Editing a nanobody against a DUF695 domain-containing protein

The target was a DUF695 domain-containing protein from Campylobacterales, possibly a single domain of it: MEEKWYLENTGNINQMLRVRDDIDLPQTMREFPHLVLINHDFHASDDIMFPDASCIAFFTVFENNHLEALEEENSAALLAVDICEGLMQFYLYSKDPEKTIYDCIEFLKSNELYKCSFEIIKNDKGERLNNLI

The binder began as this nanobody, numbered sequentially along its chain: QVQLVESGGGLVQPGGSLRLSCVDSRSSLRVLRMNWYRQAPGKERELVAALLDNGGANYADSVKGRFTISRDNAKNTVYLQMRDLKPEDTAVYYCNLILGPGFEQTPWGQGTQVTVSS

Modelled complex:
């Protein structure tokens, strides 16, 4: 199996939740105990239930170029992405959540369209993510 | 480029059945989720059924128990089996796919008309 992600069946047709499938989640959550939520609000309606192509392209670049780099340097790990009813959330587990946010803001400053907010849950140890799956 | 073609619509009496088809002409993309939407005259398009790549299916409340989404991987085809059709099911039906890992949606096709009338 080389699948990095799987879709969790949440029972909500208006939700897509992808979760890491290529790592040991319990061990990873112990190594990176602090949750950084990166939130993006988008307009959702019956015709536009999920983010548009430009939004997806921007966040794909963020994920592949920045969040992967944090994981490669053993600073943080992206464990889930949840899109539900106008809210896109990145579940980024970190060793140093204040530094992680600072680094993410450095990348995200490059655009005015896809504004994000951040939330830190110290010592979450996977609790928020485990409540989703 | 993914190209989807919907078919199988028609005129049916209330209580009747139809099976819609959606053919994906490009088969090399990682498909995370397959969706059926519908749009009634003067209404916004609404999501009615979804099938996850792991086989899980979800439905809008208005169609639960009457509609079934499925796929045939050999034919690259997604189906919407509609039973016990009602006049309020009258709409143009569209399919689209969600592609991994970034959740990209395929463009809308022409759709297929379903009309439920006595």

Nothing was measured in a laboratory; all structures and changes in binding were computer predictions.

1. The first mutant combined p.Arg30Gly in CDR1 with p.Leu52Ala in CDR2. Arg30 had formed a salt bridge with the target's Glu3, and Leu52 had rested against the target's Asn9. Predicted binding was far weaker, so the starting design remained the current lead. No reliable binding pose emerged. Removing a charge pair and a nonpolar contact together may have left the two loops too little to hold.

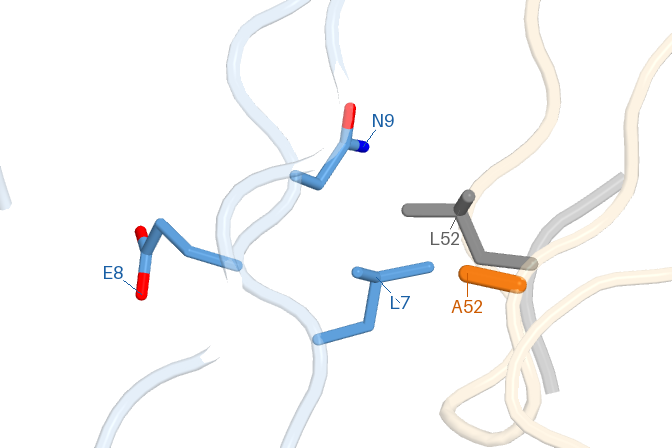
The binder edit p.Leu52Ala, with the old side chain gray, the new one orange, and target residues Leu7, Glu8 and Asn9 blue. Throughout, dashed lines are the polar contacts of just the one model drawn; only those that persist from model to model count as bonds in the text.

2. Next came p.Leu32Pro in CDR1 and p.Leu52Ser, replacing leucines that had touched the target's Leu7 and Asn9, respectively. The pair was predicted to diminish binding greatly and was dropped. This mutant could not be placed on the target with confidence. Proline may have distorted CDR1, while the small, polar serine may have been a poor substitute for leucine.

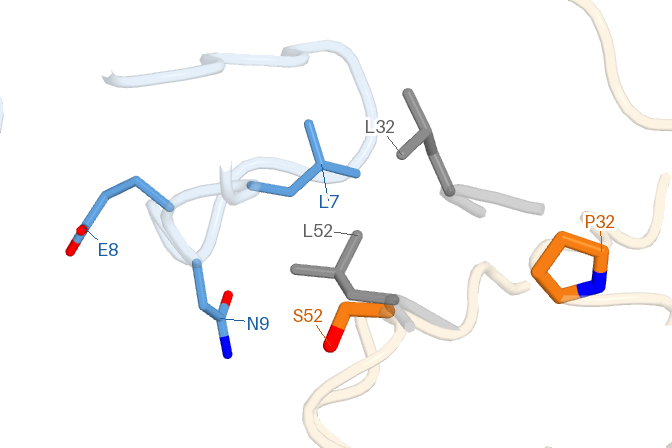
The edits p.Leu52Ser and p.Leu32Pro, overlaid on the earlier design's pose, near target Leu7, Glu8 and Asn9.

3. This mutant carried p.Leu32Ile, beside the target's Leu7, and p.Asn58His in CDR2. Asn58 had hydrogen-bonded to the target's Asn9 and lain against its Gly11 and Ile13. Predicted affinity decreased sharply, and the current lead stood. The pose was too uncertain to read new contacts. Isoleucine's branching near the backbone or histidine's rigid ring could have fitted poorly.

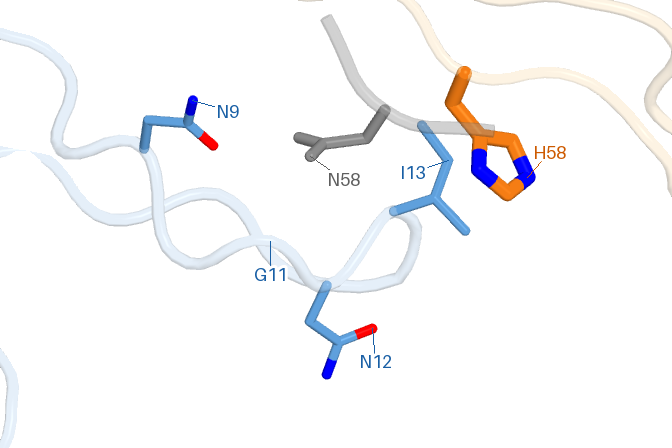
The edit p.Asn58His with target Asn9, Gly11, Asn12 and Ile13.

4. The edits p.Leu32Ser and p.Tyr59Val replaced the leucine touching the target's Leu7 and a CDR2 tyrosine that only grazed the target's Ile13. Predicted binding was stronger, and this mutant became the current lead. Ser32 and Val59 kept those contacts. Elsewhere, the binder's Arg30 traded its salt bridge for a hydrogen bond to the backbone of target Glu2, its Arg33 reached target Leu7, and its Arg45 lost a salt bridge with target Asp47. These mixed shifts did not clearly explain the gain.

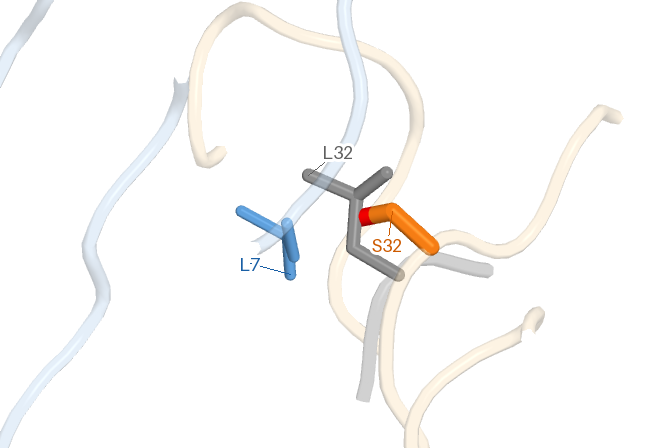
The edit p.Leu32Ser beside target Leu7.

5. In CDR3, p.Gly102Tyr was paired with p.Gln105Pro. Gly102 had only brushed the target's Arg18, Ile56 and Thr60, while Gln105 had hydrogen-bonded to the backbone of target Pro51. The edits were predicted to boost binding and were both carried forward. Tyr102 lay against the target's helical residues Thr60 and Glu63 and hydrogen-bonded to its Asn64. Pro105 met target Asp52, Ala53 and Ile56, and the binder's Arg30 regained its salt bridge. The two rings probably helped by covering a helical surface that had been little used.

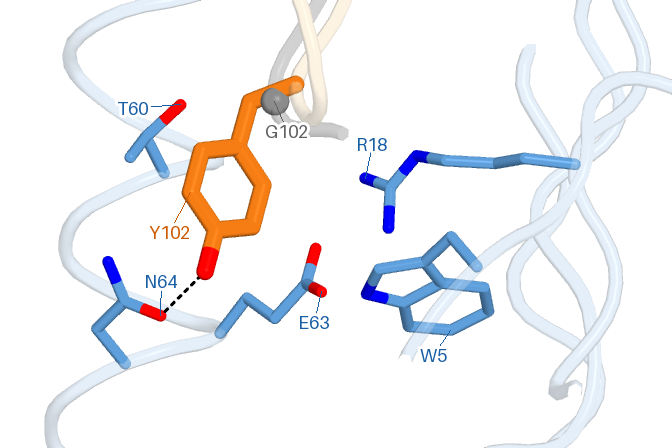
The edit p.Gly102Tyr with target Trp5, Arg18, Thr60, Glu63 and Asn64.

6. The next pair was p.Ser32Asp and, in CDR2, p.Gly56Asn. The old residues had made only glancing contact with the target's Leu7 and Asn9, respectively. Predicted affinity was essentially unchanged, and neither edit was kept. Asp32 stayed at the fringe of target Leu7, while Asn56 settled against target Asn9. That added contact either mattered little or was offset by the new charge at binder position 32.

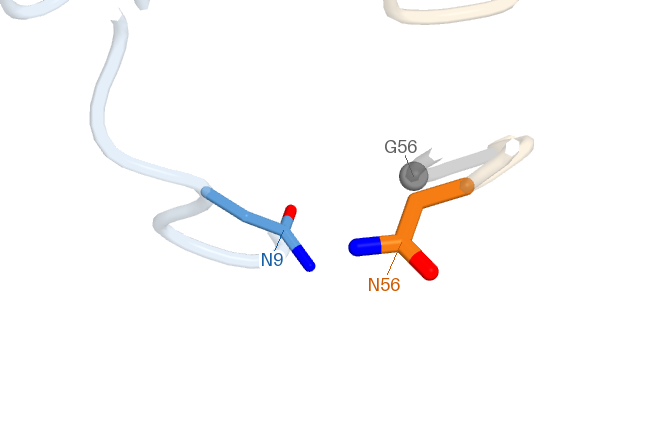
The edit p.Gly56Asn beside target Asn9.

7. Here p.Arg33Leu in CDR1 accompanied p.Leu52Lys. Arg33 had hydrogen-bonded to the target backbone at Ile13 and Gln15 and leaned on target Met16 and Phe50; Leu52 had touched target Leu7 and Asn9. Predicted binding was much weaker, and the mutant was set aside. It had no dependable pose. A leucine side chain cannot donate arginine's hydrogen bonds, and lysine brought charge to a partly nonpolar patch, so either edit could have been responsible.

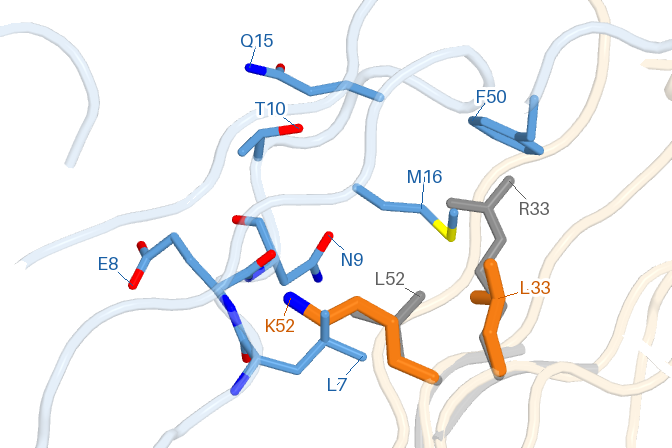
The edits p.Leu52Lys and p.Arg33Leu, overlaid on the earlier design's pose, with target residues including Leu7, Asn9, Gln15, Met16 and Phe50.

8. This mutant joined p.Gly56Asp to the reversion p.Val59Tyr. Gly56 had scarcely reached the target's Asn9, and Val59 had skimmed the target's Ile13. Predicted affinity increased, making this the current lead. Asp56 now touched target Asn9 and hydrogen-bonded to it, whereas Tyr59 remained peripheral. A carboxylate is a good acceptor for an amide's hydrogen, which made that bond a plausible reason, although the restored tyrosine may also have contributed.

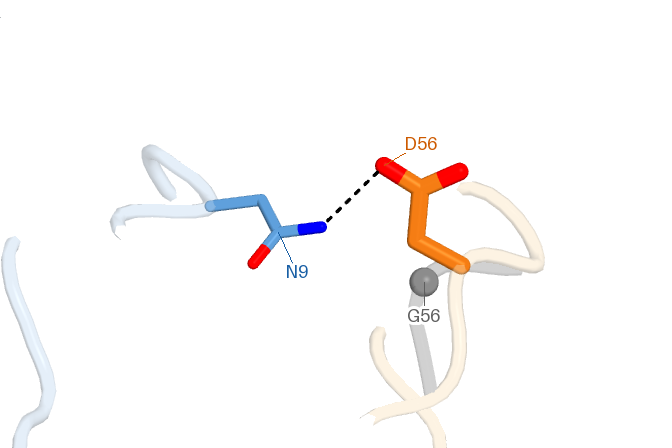
The edit p.Gly56Asp beside target Asn9.

9. The edits p.Asp56Gly and p.Tyr102Gly returned two positions to glycine. Asp56 had bonded to the target's Asn9, and Tyr102 had engaged the target's Thr60, Glu63 and Asn64. Together they were predicted to diminish binding severely, so the current lead was retained. Both glycines made only faint contact, and the binder's Leu52, Phe103 and Pro105 lost touch with target Leu7, Leu17 and Asp52, respectively. Lost hydrogen bonds and looser loops probably accounted for the drop.

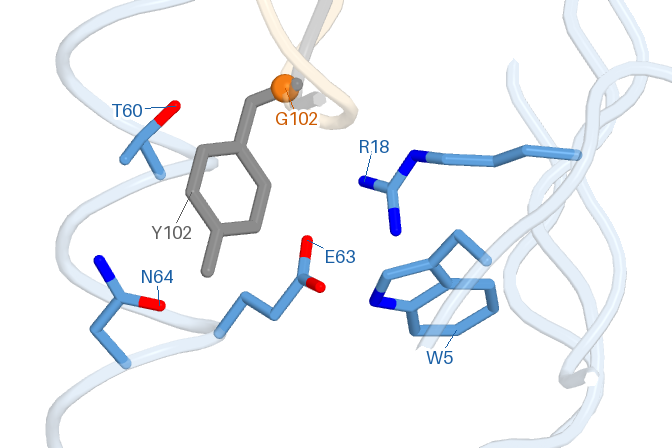
The edit p.Tyr102Gly with target Trp5, Arg18, Thr60, Glu63 and Asn64.

10. CDR3 next received p.Ile98Val and p.Pro105Phe. Ile98 had pressed against the target's Met16, and Pro105 against the target's Asp52, Ala53 and Ile56. Predicted binding was weaker, and the edits were discarded. The shorter Val98 hardly reached target Met16. Phe105 turned to target Met16 and Phe50, while the binder's Arg33 lost its contact with that phenylalanine. The new ring apparently did not make up for the contacts given up.

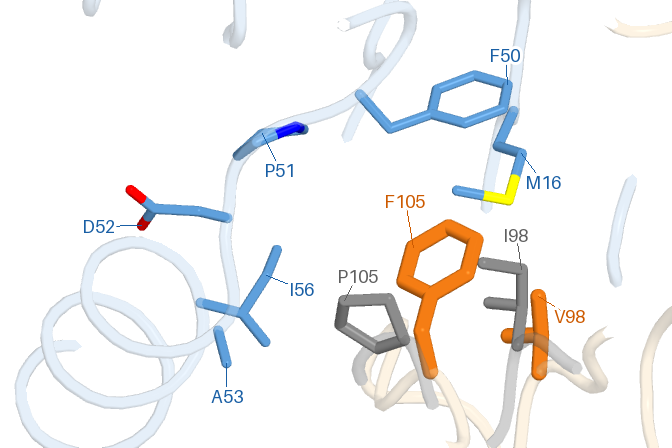
The edits p.Pro105Phe and p.Ile98Val with target residues including Met16, Phe50, Ala53 and Ile56.

11. In CDR2, p.Ala50Pro came with p.Asn58Met. Both old residues had touched the target's Ile13, and Asn58 had also met target Gly11 and bonded to target Asn9. A large decrease in predicted affinity left the current lead in place. The contacts with target Gly11 and Ile13 survived, but the hydrogen bond vanished, and the binder's framework Leu47 parted from target Phe50. Proline may have strained the local backbone, though its effect could not be separated from methionine's.

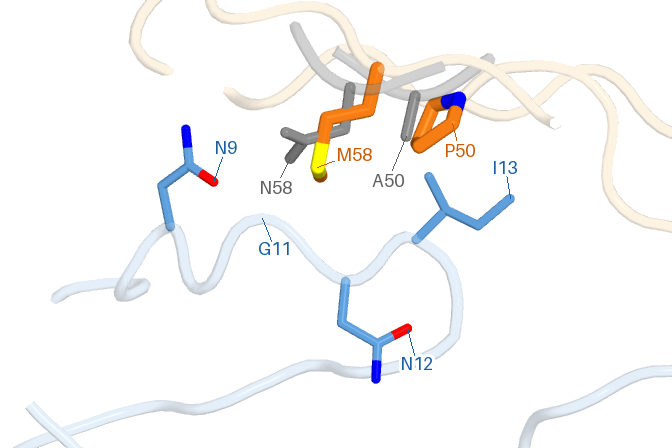
The edits p.Asn58Met and p.Ala50Pro with target Asn9, Gly11, Asn12 and Ile13.

12. Another CDR2 mutant carried p.Asp53Asn and p.Asn58Gly. Asp53 had lightly brushed the target's Leu7, while Asn58 had spanned target Asn9, Gly11 and Ile13. Predicted binding was far weaker, and neither edit was adopted. Asn53 had no consistent partner, and Gly58 kept only a trace of contact with target Ile13. Leaving that patch without a side chain to cover it seemed the likelier cause.

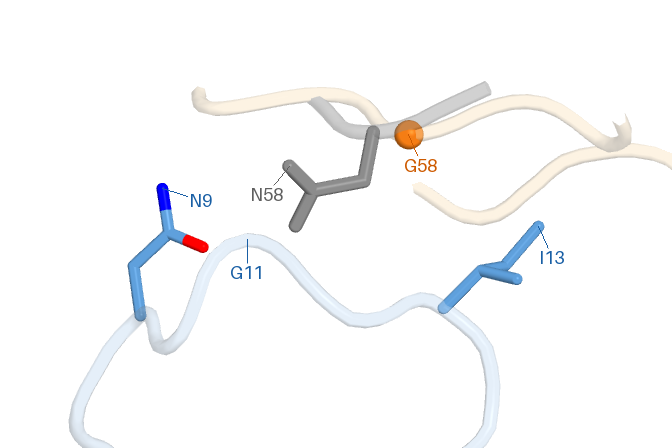
The edit p.Asn58Gly with target Asn9, Gly11 and Ile13.

13. The edits p.Tyr102Phe and p.Phe103Gln changed neighboring CDR3 aromatics. Tyr102 had touched the target's Thr60 and Glu63 and bonded to its Asn64; Phe103 had nestled among the target's strand residues Leu7, Met16, Leu17, Arg18 and Ile83. Predicted affinity decreased steeply, and the current lead stayed. No trustworthy pose was found. The first edit removed a hydrogen-bonding hydroxyl, and the second offered a polar amide to a largely hydrophobic site, so both were plausible costs.

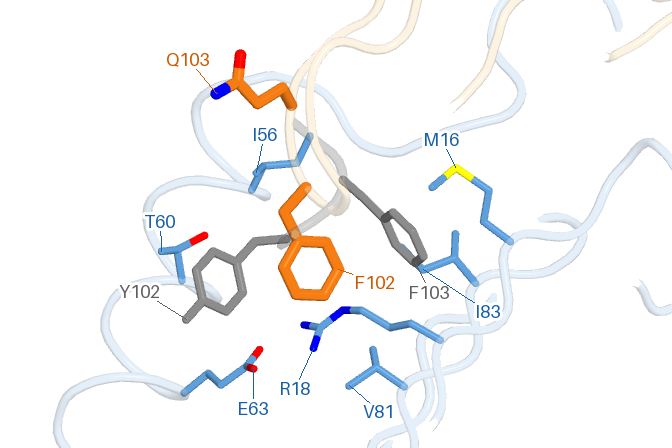
The edits p.Tyr102Phe and p.Phe103Gln with target residues including Met16, Arg18, Thr60, Glu63 and Ile83.

14. Then p.Ser32Pro was combined with p.Asn58Ser. Ser32 had just reached the target's Leu7, and Asn58 had contacted target Asn9, Gly11 and Ile13. This pair was predicted to diminish binding greatly and went no further. Pro32 closed in on target Leu7, but Ser58 held only target Ile13. The binder's Arg30 also lost its salt bridge, and its Phe103 and Pro105 lost target Leu17 and Ile56, respectively. Serine was perhaps too short, and proline may have shifted CDR1.

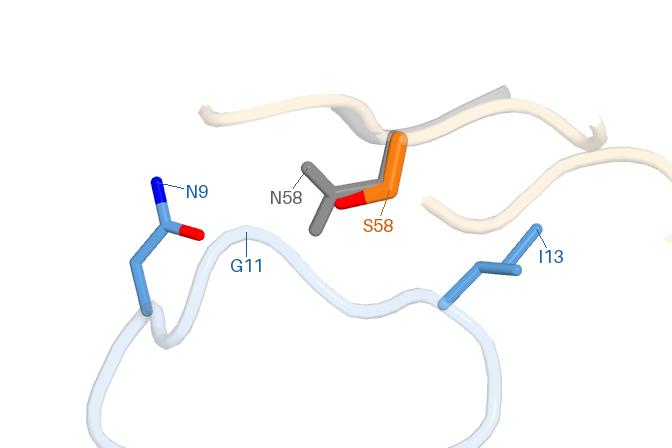
The edit p.Asn58Ser with target Asn9, Gly11 and Ile13.

15. This mutant contained p.Arg30His and, in CDR3, p.Glu104Leu. Arg30 had formed the salt bridge with the target's Glu3, and Glu104 had grazed the target's Ile56. Predicted binding was about the same, so the current lead was unchanged. His30 had no stable contact, while Leu104 rested on target Ala53 and Ile56. Either the new nonpolar contact balanced the lost salt bridge, or neither mattered much.

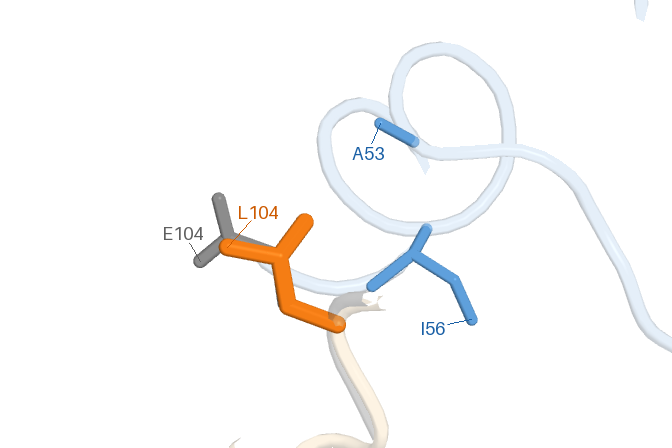
The edit p.Glu104Leu with target Ala53 and Ile56.

16. The edits p.Ser32Met and p.Asn58Leu followed. Ser32 had sat at the edge of the target's Leu7, and Asn58 had bonded to target Asn9 while covering target Gly11 and Ile13. Predicted affinity increased, and both edits entered the current lead. Met32 made fuller contact with target Leu7, and Leu58 covered target Gly11 and Ile13 without the hydrogen bond. Better nonpolar packing at one or both sites probably outweighed that loss, perhaps because the binder's Asp56 still bonded to target Asn9.

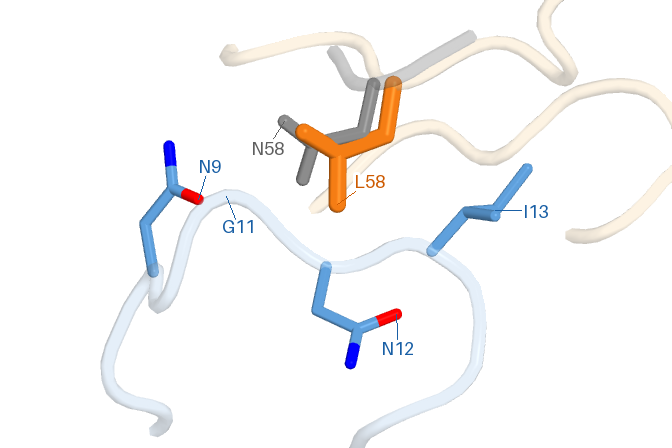
The edit p.Asn58Leu with target Asn9, Gly11, Asn12 and Ile13.

17. In CDR3, p.Pro101Leu was paired with p.Phe103Met. Pro101 had touched the target's Trp5 and made a backbone hydrogen bond to its Arg18; Phe103 had occupied the site formed by target Leu7, Met16, Leu17, Arg18 and Ile83. Predicted binding was weaker, and the edits were not kept. Leu101 preserved proline's contacts, but Met103 missed target Leu7 and Leu17, and the binder's Leu52 also lost target Leu7. Methionine likely filled the site less well than a ring, and losing proline may have loosened the loop.

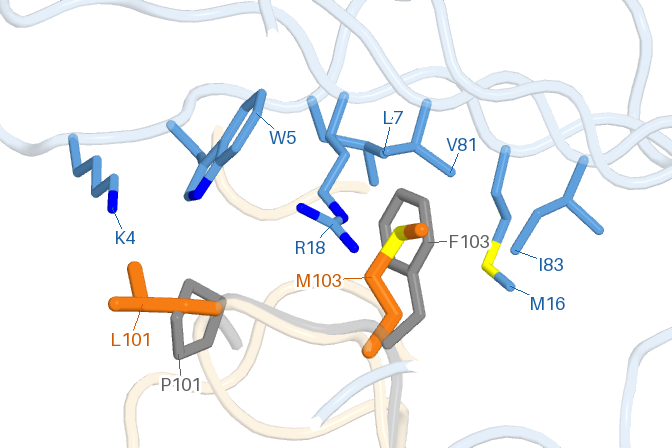
The edits p.Phe103Met and p.Pro101Leu with target residues including Trp5, Leu7, Met16, Arg18 and Ile83.

The best design overall was mutant 16, with far stronger predicted binding than the starting nanobody. Its net edits were p.Leu32Met, p.Gly56Asp, p.Asn58Leu, p.Gly102Tyr and p.Gln105Pro, giving this sequence: QVQLVESGGGLVQPGGSLRLSCVDSRSSLRVMRMNWYRQAPGKERELVAALLDNGDALYADSVKGRFTISRDNAKNTVYLQMRDLKPEDTAVYYCNLILGPYFEPTPWGQGTQVTVSS

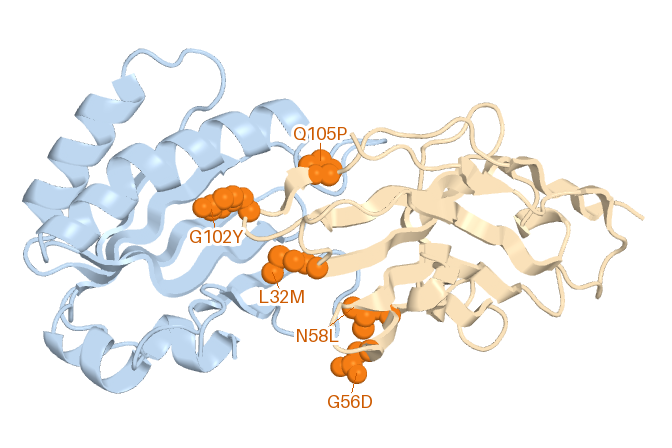
The whole final complex, with the target pale blue, the binder pale orange, and side chains that differ from the start as orange spheres.

Against this target, the predictions favored a CDR3 that covered both strands and helices. That meant an aromatic Phe103 in the hydrophobic site around target Met16 and Ile83, and Tyr102 offering a ring to target Thr60 and Glu63 and a hydrogen bond to target Asn64. Compact nonpolar residues supported them: Ile98 on target Met16, Pro101 on target Trp5, and Pro105 on target Ala53 and Ile56.

In the binder's other loops, the predictions favored Arg33 donating hydrogen bonds to the target backbone, Leu52 against target Leu7 and Asn9, and an acceptor, Asp56, for that same asparagine. Position 58 appeared to need a side chain covering target Gly11 and Ile13; leucine or asparagine served, whereas mutants with glycine, serine, histidine or methionine fared badly. Position 32 was more permissive, accommodating leucine, serine, aspartate and methionine, and the Arg30 salt bridge seemed replaceable.

The predictions argued against proline at binder positions 32 and 50, small or charged residues at 52, a bulky aromatic at 105, and giving up Arg33 or the rings at 102 and 103. Because every mutant carried two edits, these preferences for single positions remained inferences.